The target is an anti-sigma factor antagonist from the bacterial family Geodermatophilaceae.

Target sequence: MLFAVARGAVNGLPVLRVRGELDLSTVPLLAAYVDDALAPGPRSLVIDLTDTAFLDSSGARHLVHTAKRAAEAGTALQVVCPRGNVPVRLIIDLLELQRLVPVVESATLTDGEVGS

The binder is a nanobody, numbered sequentially rather than by an antibody scheme.

Starting sequence: QVQLVESGGGLVQPGGSLRLSCAASGFDFDYSPMNWVRQPPGKGLEWVSGIVGRTGYPTYADSVEGRFTIIRDNDKKMVYLQMTSLKTEDTAVYYCAKDDEIIMGRSGRAGPFDSEGQGTQVTVSS

The predicted pose of the binder on its target:
């Protein structure tokens, strides 16, 4: 299975789309994209797991580290895991990842990002 | 408009080395992920290597890891592919490609990409 990360944007705000299995061997690619995304100091960042096939404890730990880095940079992080991505949602629930990482079912822009 | 111009291909013996170059213009190169892909004779496009934008994190297909090195020079807007220990199966037209996505993992068919050049021929034969 190929692993890939793609950058994109919604309303000018960075989105990183992750495909494949997020594990110890693939985390470095996502980490490089996170570094690039955080460097300009954006108000928000989305990591989109819609097409992510698998997440293990190494991948989850990296998401926790990313949440800490985003907070230190003043960037509001959202990790998107749609209801339809059952395998990854189950892992998120089992690891109680929502306690440390802002996991949402769909991207919702923070109040300042929507302009309201 | 996006332009990608590959060069540096040629005829080389097995075990030899070549460095491919890609001159890029017409887009925000420093933040754009870049790829090398190749088309062996009579086959489809095959992804070879990718490199993330500003941080320069490289990725490689299993078939070339340890032998090829992707390098970017953001000041010169250049991407290079340093190839060593070349094998006859490396014979292909090599293309430089722009895409926001970088692939990691086993080699597979690649493309279409956002943009790609006209290619440069690498021929490895004794």
């Amino acid at each position: 299975m190929l692993f890939a990360v793609a950058r994109g944007a919604v309303n000018g705000l960075p989105v990183l789309r992750v495909r494949g299995e997020l594990d110890l061997s693939t985390v470095p690619l996502l980490a490089a994209y996170v570094d690039d995304a955080l460097a300009p100091g954006p108000r928000s960042l989305v990591i989109d797991l819609t097409d992510t096939a698998f997440l293990d404890s190494s991948g989850a730990r990296h998401l926790v580290h990313t949440a800490k880095r985003a907070a230190e940079a003043g960037t509001a992080l959202q990790v998107v895991c749609p209801r339809g991505n059952v395998p990854v949602r189950l892992i998120i629930d089992l690891l109680e990842l929502q306690r440390l990482v802002p996991v949402v079912e769909s991207a919702t822009l923070t109040d300042g990002e929507v302009g309201s | 408009q996006v332009q990608l111009v590959e060069s540096g291909g040629g005829l080389v013996q097995p075990g030899g080395s070549l460095r491919l170059s890609c001159a890029a213009s017409g887009f925000d190169f420093d933040y754009s992920p870049m790829n090398w892909v190749r088309q062996p004779p009579g086959k489809g496009l095959e992804w070879v290597s990718g490199i993330v934008g500003r941080t320069g994190y490289p990725t490689y297909a299993d078939s070339v890891e340890g032998r090829f090195t992707i390098i970017r020079d953001n000041d010169k807007k250049m991407v290079y592919l340093q190839m060593t220990s070349l094998k006859t199966e490396d014979t292909a037209v090599y293309y430089c490609a722009k895409d926001d996505e970088i692939i990691m993992g086993r080699s597979g068919r690649a493309g279409p990409f956002d943009s790609e050049g006209q290619g440069t021929q690498v021929t490895v034969s004794s």

The site on the target combines a strand running from Phe3 to Arg7, Arg19 on another strand, and a helical face bearing Thr26, Pro28, Leu29, Ala32, Tyr33 and Asp36. All structures and binding outcomes here are computed, not measured. Each step edits the best design so far, called the template.

Step 1. Would swapping the template for the M104F/G105E variant improve binding?

Prediction: No, a large setback. Binder Met104 makes a backbone hydrogen bond with target Phe3 and rests against Phe3, Thr26 and Leu29. Phenylalanine instead lies against target Ala4, Val5, Ala6 and Arg19 in a shifted pose, and binder Asp100 loses its backbone bond and salt bridge to target Arg7. Binder position 105 makes no lasting contact either way. The ring may fit poorly where methionine sat, but neither edit is tested alone.

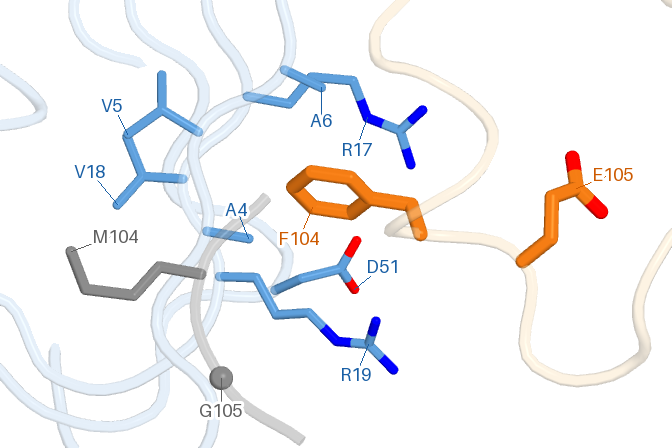
M104F/G105E, with the old binder laid onto the new pose, shows old side chains in gray, new ones in orange and target residues, including Ala4, Val5, Ala6 and Arg19, in blue. The close-ups each come from a single predicted structure, whose polar contacts are dashed; the text follows the consensus of the predictions, so the two can differ.

Step 2. Would G56S tighten or loosen the grip on the target?

Prediction: Loosen it. Neither residue keeps contact with the target, so contacts do not explain this. Glycine may allow a loop shape that serine resists.

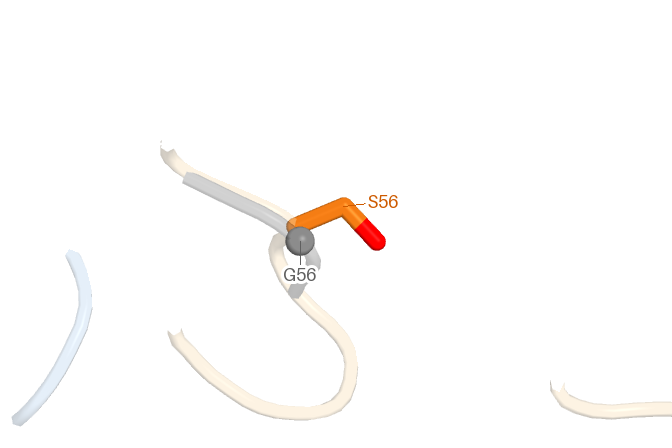
G56S is shown with no target residue near enough to draw.

Step 3. Does the T55S variant outperform the template at binding?

Prediction: Yes, it outperforms. Binder Thr55 leans on target Asp35 and Asp36. Serine keeps the backbone hydrogen bond to Asp36 but settles against target Ala32 and bonds to its backbone, while binder Ile103 gains contact with target Ala4. Losing a methyl group plausibly lets the hydroxyl approach the helix. T55S joins the template.

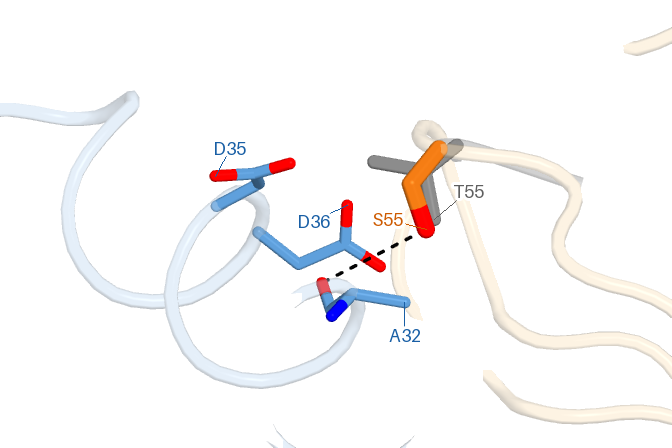
T55S is shown beside target Ala32, Asp35 and Asp36.

Step 4. Relative to the template, would M104R be expected to raise or lower binding?

Prediction: Lower it sharply, most likely. Arginine retains the backbone bond with target Phe3 but gives up methionine's packing against Phe3, Thr26 and Leu29. The bond from binder Ser55 to target Ala32 also disappears. A charged tip seems ill suited to this largely nonpolar patch.

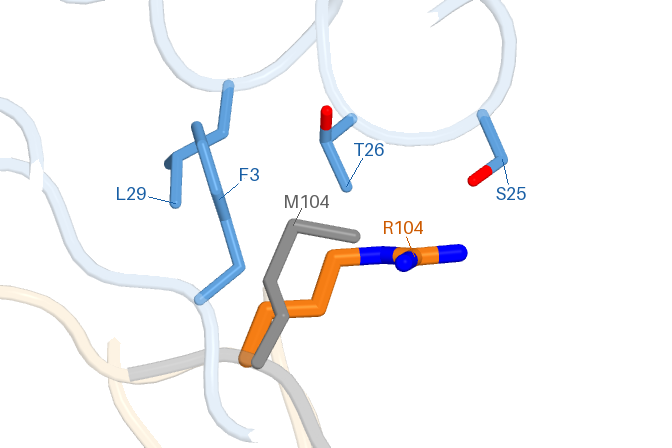
M104R is shown with target Phe3, Ser25, Thr26 and Leu29.

Step 5. Briefly, what does I102V/M104V do to binding?

Prediction: Impairs it severely. In the template, binder Ile102 nestles against target Leu29 and Tyr33, and binder Met104 also reaches Leu29. The variant cannot be placed reliably on the target. Valines may be too short to span from strand to helix, though either edit could be responsible.

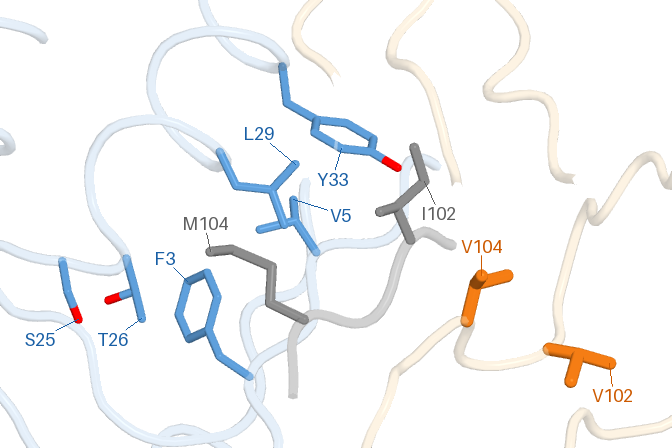
I102V/M104V is laid onto the earlier design's pose, near target Phe3, Val5, Thr26, Leu29 and Tyr33.

Step 6. What happens to binding if we go with S55K/Y57I?

Prediction: Binding gets much weaker. Binder Ser55 bonds to target Ala32, and binder Tyr57 covers target Pro28, Leu29 and Ala32. With both replaced, no dependable arrangement emerges. Lysine might crowd the helix, or isoleucine might cover it less well than a flat ring.

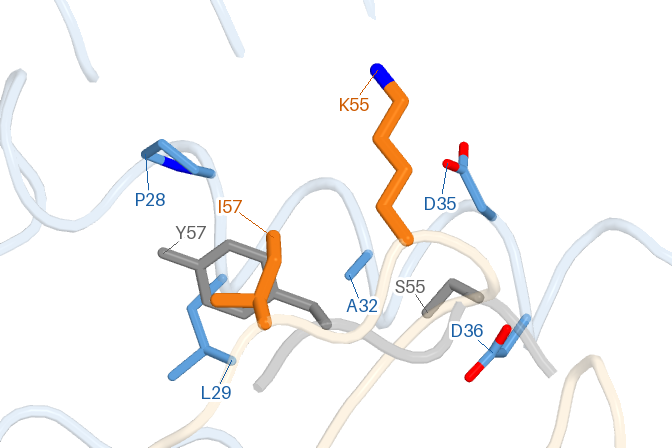
S55K/Y57I is shown with target Pro28, Leu29, Ala32, Asp35 and Asp36.

Step 7. Would trading the template for the Y31S variant improve binding?

Prediction: No, a setback. Serine keeps the backbone bond to target Arg7 and adds another hydrogen bond to it, but tyrosine's packing against target Asp36 and Pro40 is gone. Binder Ile103 also loses touch with target Ala4. Here the new bond apparently fails to cover those losses.

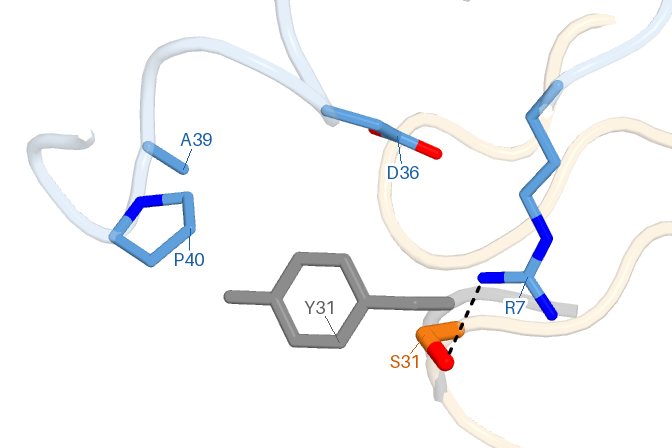
Y31S is shown with target Arg7, Asp36, Ala39 and Pro40.

Step 8. Would S107F tighten or loosen the hold on the target?

Prediction: Loosen it considerably. Binder Ser107 has no stable partner on the target, whereas phenylalanine meets target Leu2. That added contact does not account for the decline; perhaps the bulky ring disturbs its own loop.

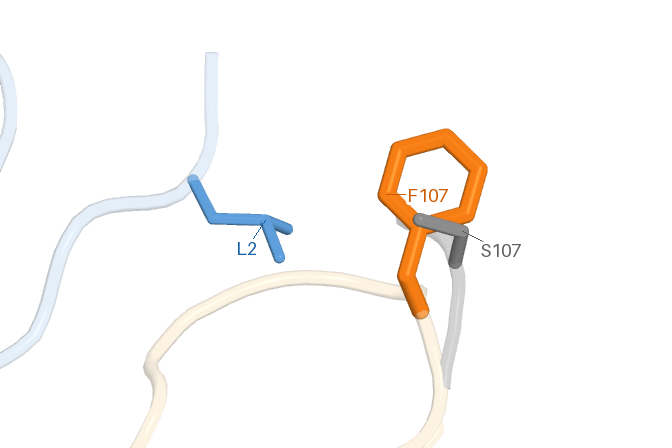
S107F is shown beside target Leu2.

Step 9. Does the R106K variant outperform the template at binding?

Prediction: Yes, it does. Binder Arg106 only grazes target Leu2, and lysine, also positive, makes no persistent contact. The contacts leave this gain unexplained. R106K is carried forward alongside T55S.

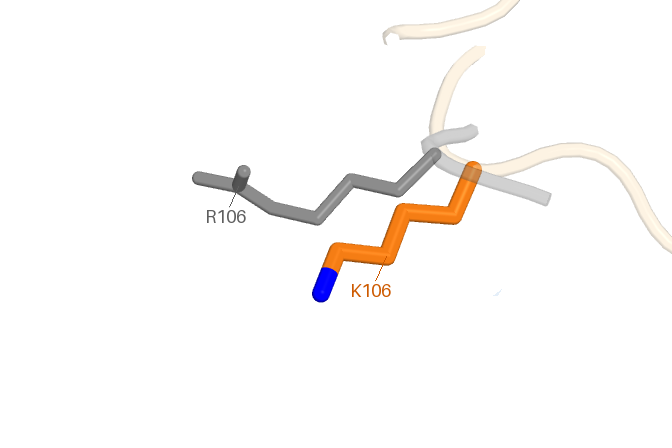
R106K is shown with no target residue within drawing range.

Step 10. Compared with the template, would G53R be expected to raise or lower binding?

Prediction: Lower it greatly, most likely. Binder Gly53 hydrogen-bonds through its backbone to target Asp36. Arginine might seem a natural partner for that acid, yet the variant has no trustworthy placement. It may lack room, or be repelled by nearby target Arg7.

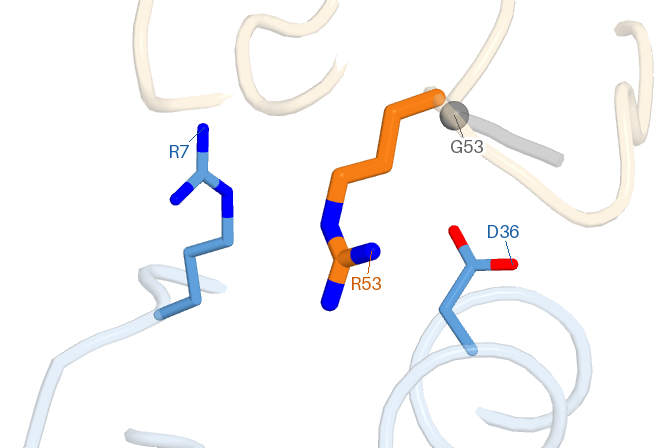
G53R is shown with target Arg7 and Asp36.

Step 11. In brief, how does V52F/S55W affect binding?

Prediction: Impairs it badly. Binder Val52 touches target Ala32 and Tyr33, and binder Ser55 also sits against Ala32. With aromatic rings at both positions, the binder's placement becomes uncertain. Crowding against the helix is a reasonable guess, without singling out either edit.

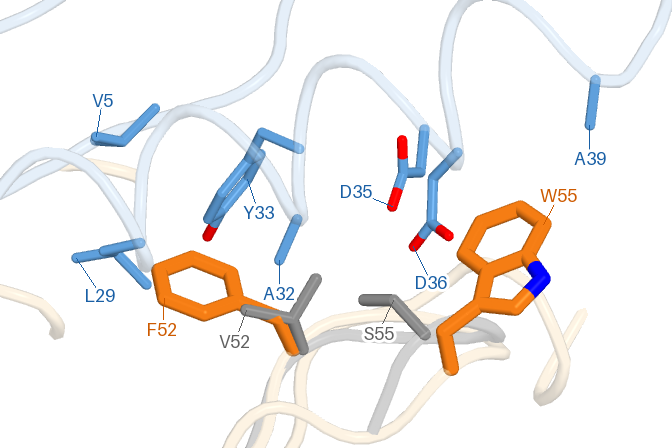
V52F/S55W is laid onto the earlier design's pose, near target Leu29, Ala32, Tyr33 and Asp36.

Step 12. What happens to binding with T59Y/I102M?

Prediction: It gets far weaker. Binder Thr59 merely brushes target Leu29, while binder Ile102 pairs backbones with target Val5 and fits against Leu29 and Tyr33. The variant yields no convincing complex. Flexible methionine may fill that space less snugly, or tyrosine may intrude.

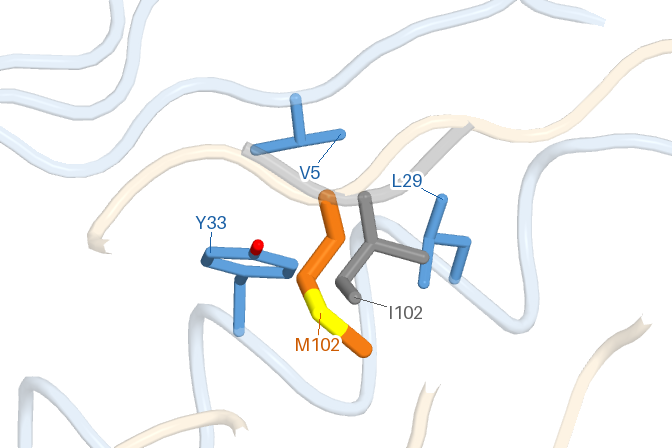
I102M is shown with target Val5, Leu29 and Tyr33.

Step 13. Would replacing the template with the Y57N variant improve binding?

Prediction: No, a major setback. Without binder Tyr57 lying across target Pro28, Leu29 and Ala32, no reliable pose remains. Because this edit comes alone, it suggests that small, polar asparagine cannot stand in for the ring on this nonpolar face.

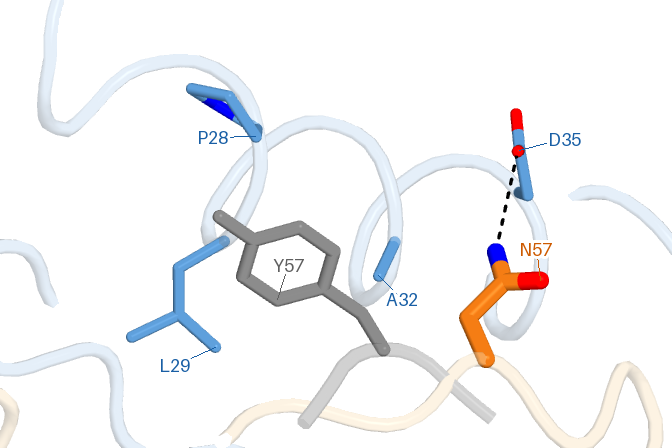
Y57N is shown with target Pro28, Leu29, Ala32 and Asp35.

Step 14. Would Y31S/I103T tighten or loosen the grip?

Prediction: Tighten it. Binder Ser31 again trades packing against target Asp36 and Pro40 for an extra bond to Arg7. Binder Ile103 touches only target Leu2 in this template, whereas threonine touches Ala4 too. The gain comes despite binder Arg109 approaching the like-charged target Arg19.

Y31S alone is unfavorable in step 7, so threonine, which suits extended backbones, may be compensating. However, I103T is never tested alone, and the template has since acquired R106K. Both new edits are kept as a pair.

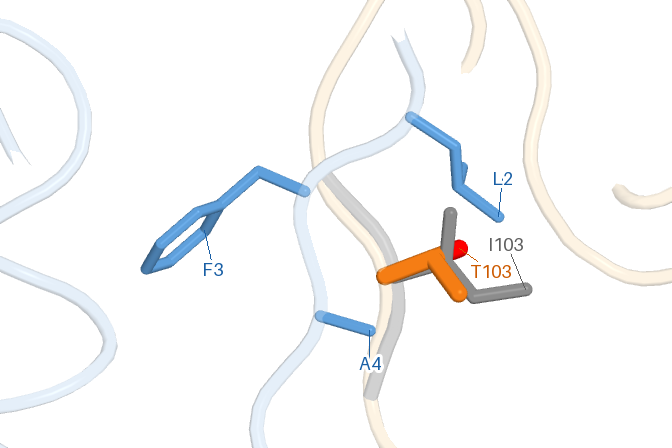
I103T is shown with target Leu2, Phe3 and Ala4.

Step 15. Does the P33D/G108L variant outperform the template at binding?

Prediction: No, it underperforms by a wide margin. Aspartate retains proline's contacts with target Arg7 and Tyr33, adding a salt bridge and a hydrogen bond respectively. Leucine presses against target Leu2, which glycine only skims. But binder Ser31 loses its bonds to target Arg7, and binder Val52 leaves target Ala32. The new contacts may come at the expense of more useful ones.

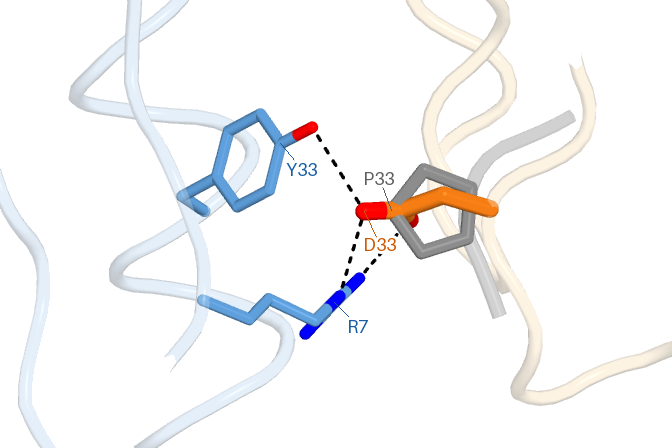
P33D is shown with target Arg7 and Tyr33.

Step 16. Relative to the template, would D30S be expected to raise or lower binding?

Prediction: Neither; binding likely stays about the same. Neither residue at binder position 30 steadily engages the target, consistent with a neutral change. The template keeps Asp30.

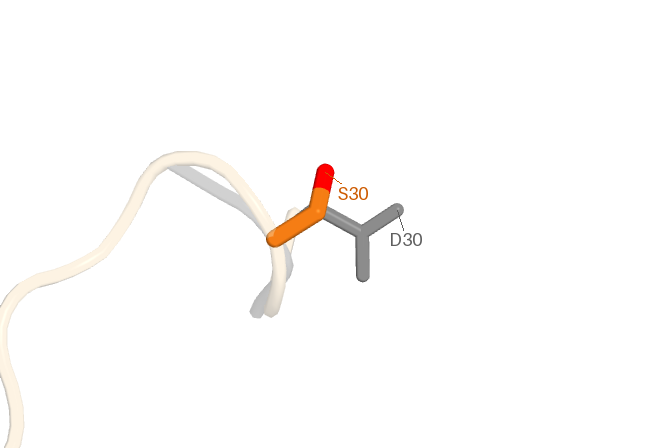
D30S is shown with no target residue close enough to include.

The best design overall is the one from step 14, carrying Y31S/T55S/I103T/R106K. It is predicted to bind far better than the start, with a confidently modelled interface.

Final sequence: QVQLVESGGGLVQPGGSLRLSCAASGFDFDSSPMNWVRQPPGKGLEWVSGIVGRSGYPTYADSVEGRFTIIRDNDKKMVYLQMTSLKTEDTAVYYCAKDDEITMGKSGRAGPFDSEGQGTQVTVSS

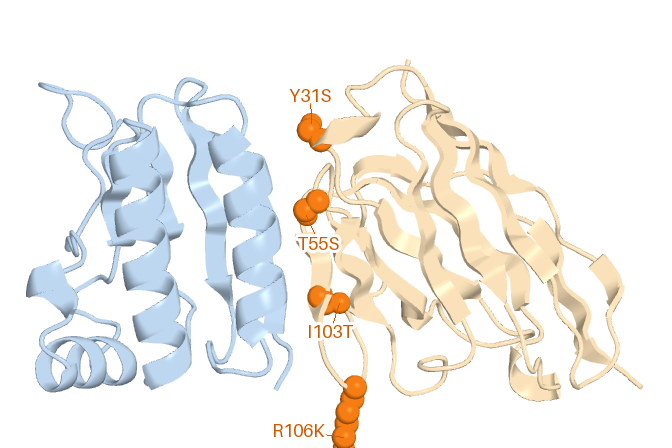
The final complex shows the target in pale blue and the binder in pale orange, with the Y31S/T55S/I103T/R106K side chains as orange spheres.

For this target, the predictions favor a binder loop that lies along the strand, with binder Asp100, Ile102 and Met104 pairing backbones with target Arg7, Val5 and Phe3. Acids at binder 100 and 101 meet target Arg7 and Arg19, though neither acid is varied here. Hydrophobic side chains long enough to reach target Leu29 appear to suit binder 102 and 104. Along the helix, the favored binder has an aromatic ring at 57, a small hydroxyl at 55, compact Pro33 and Val52, and glycines at 53 and 56. Its Ser31 is favored together with Thr103, and Lys106 is favored for reasons the contacts do not reveal.

The predictions argue against arginine at binder 104, bulk at 53 or 107, and losing the ring at 57. Paired edits also cast doubt on enlarging 52 and 55 or shortening 102 and 104. An added contact, even a salt bridge, does not ensure better predicted binding, so weigh it against what the rest of the interface gives up.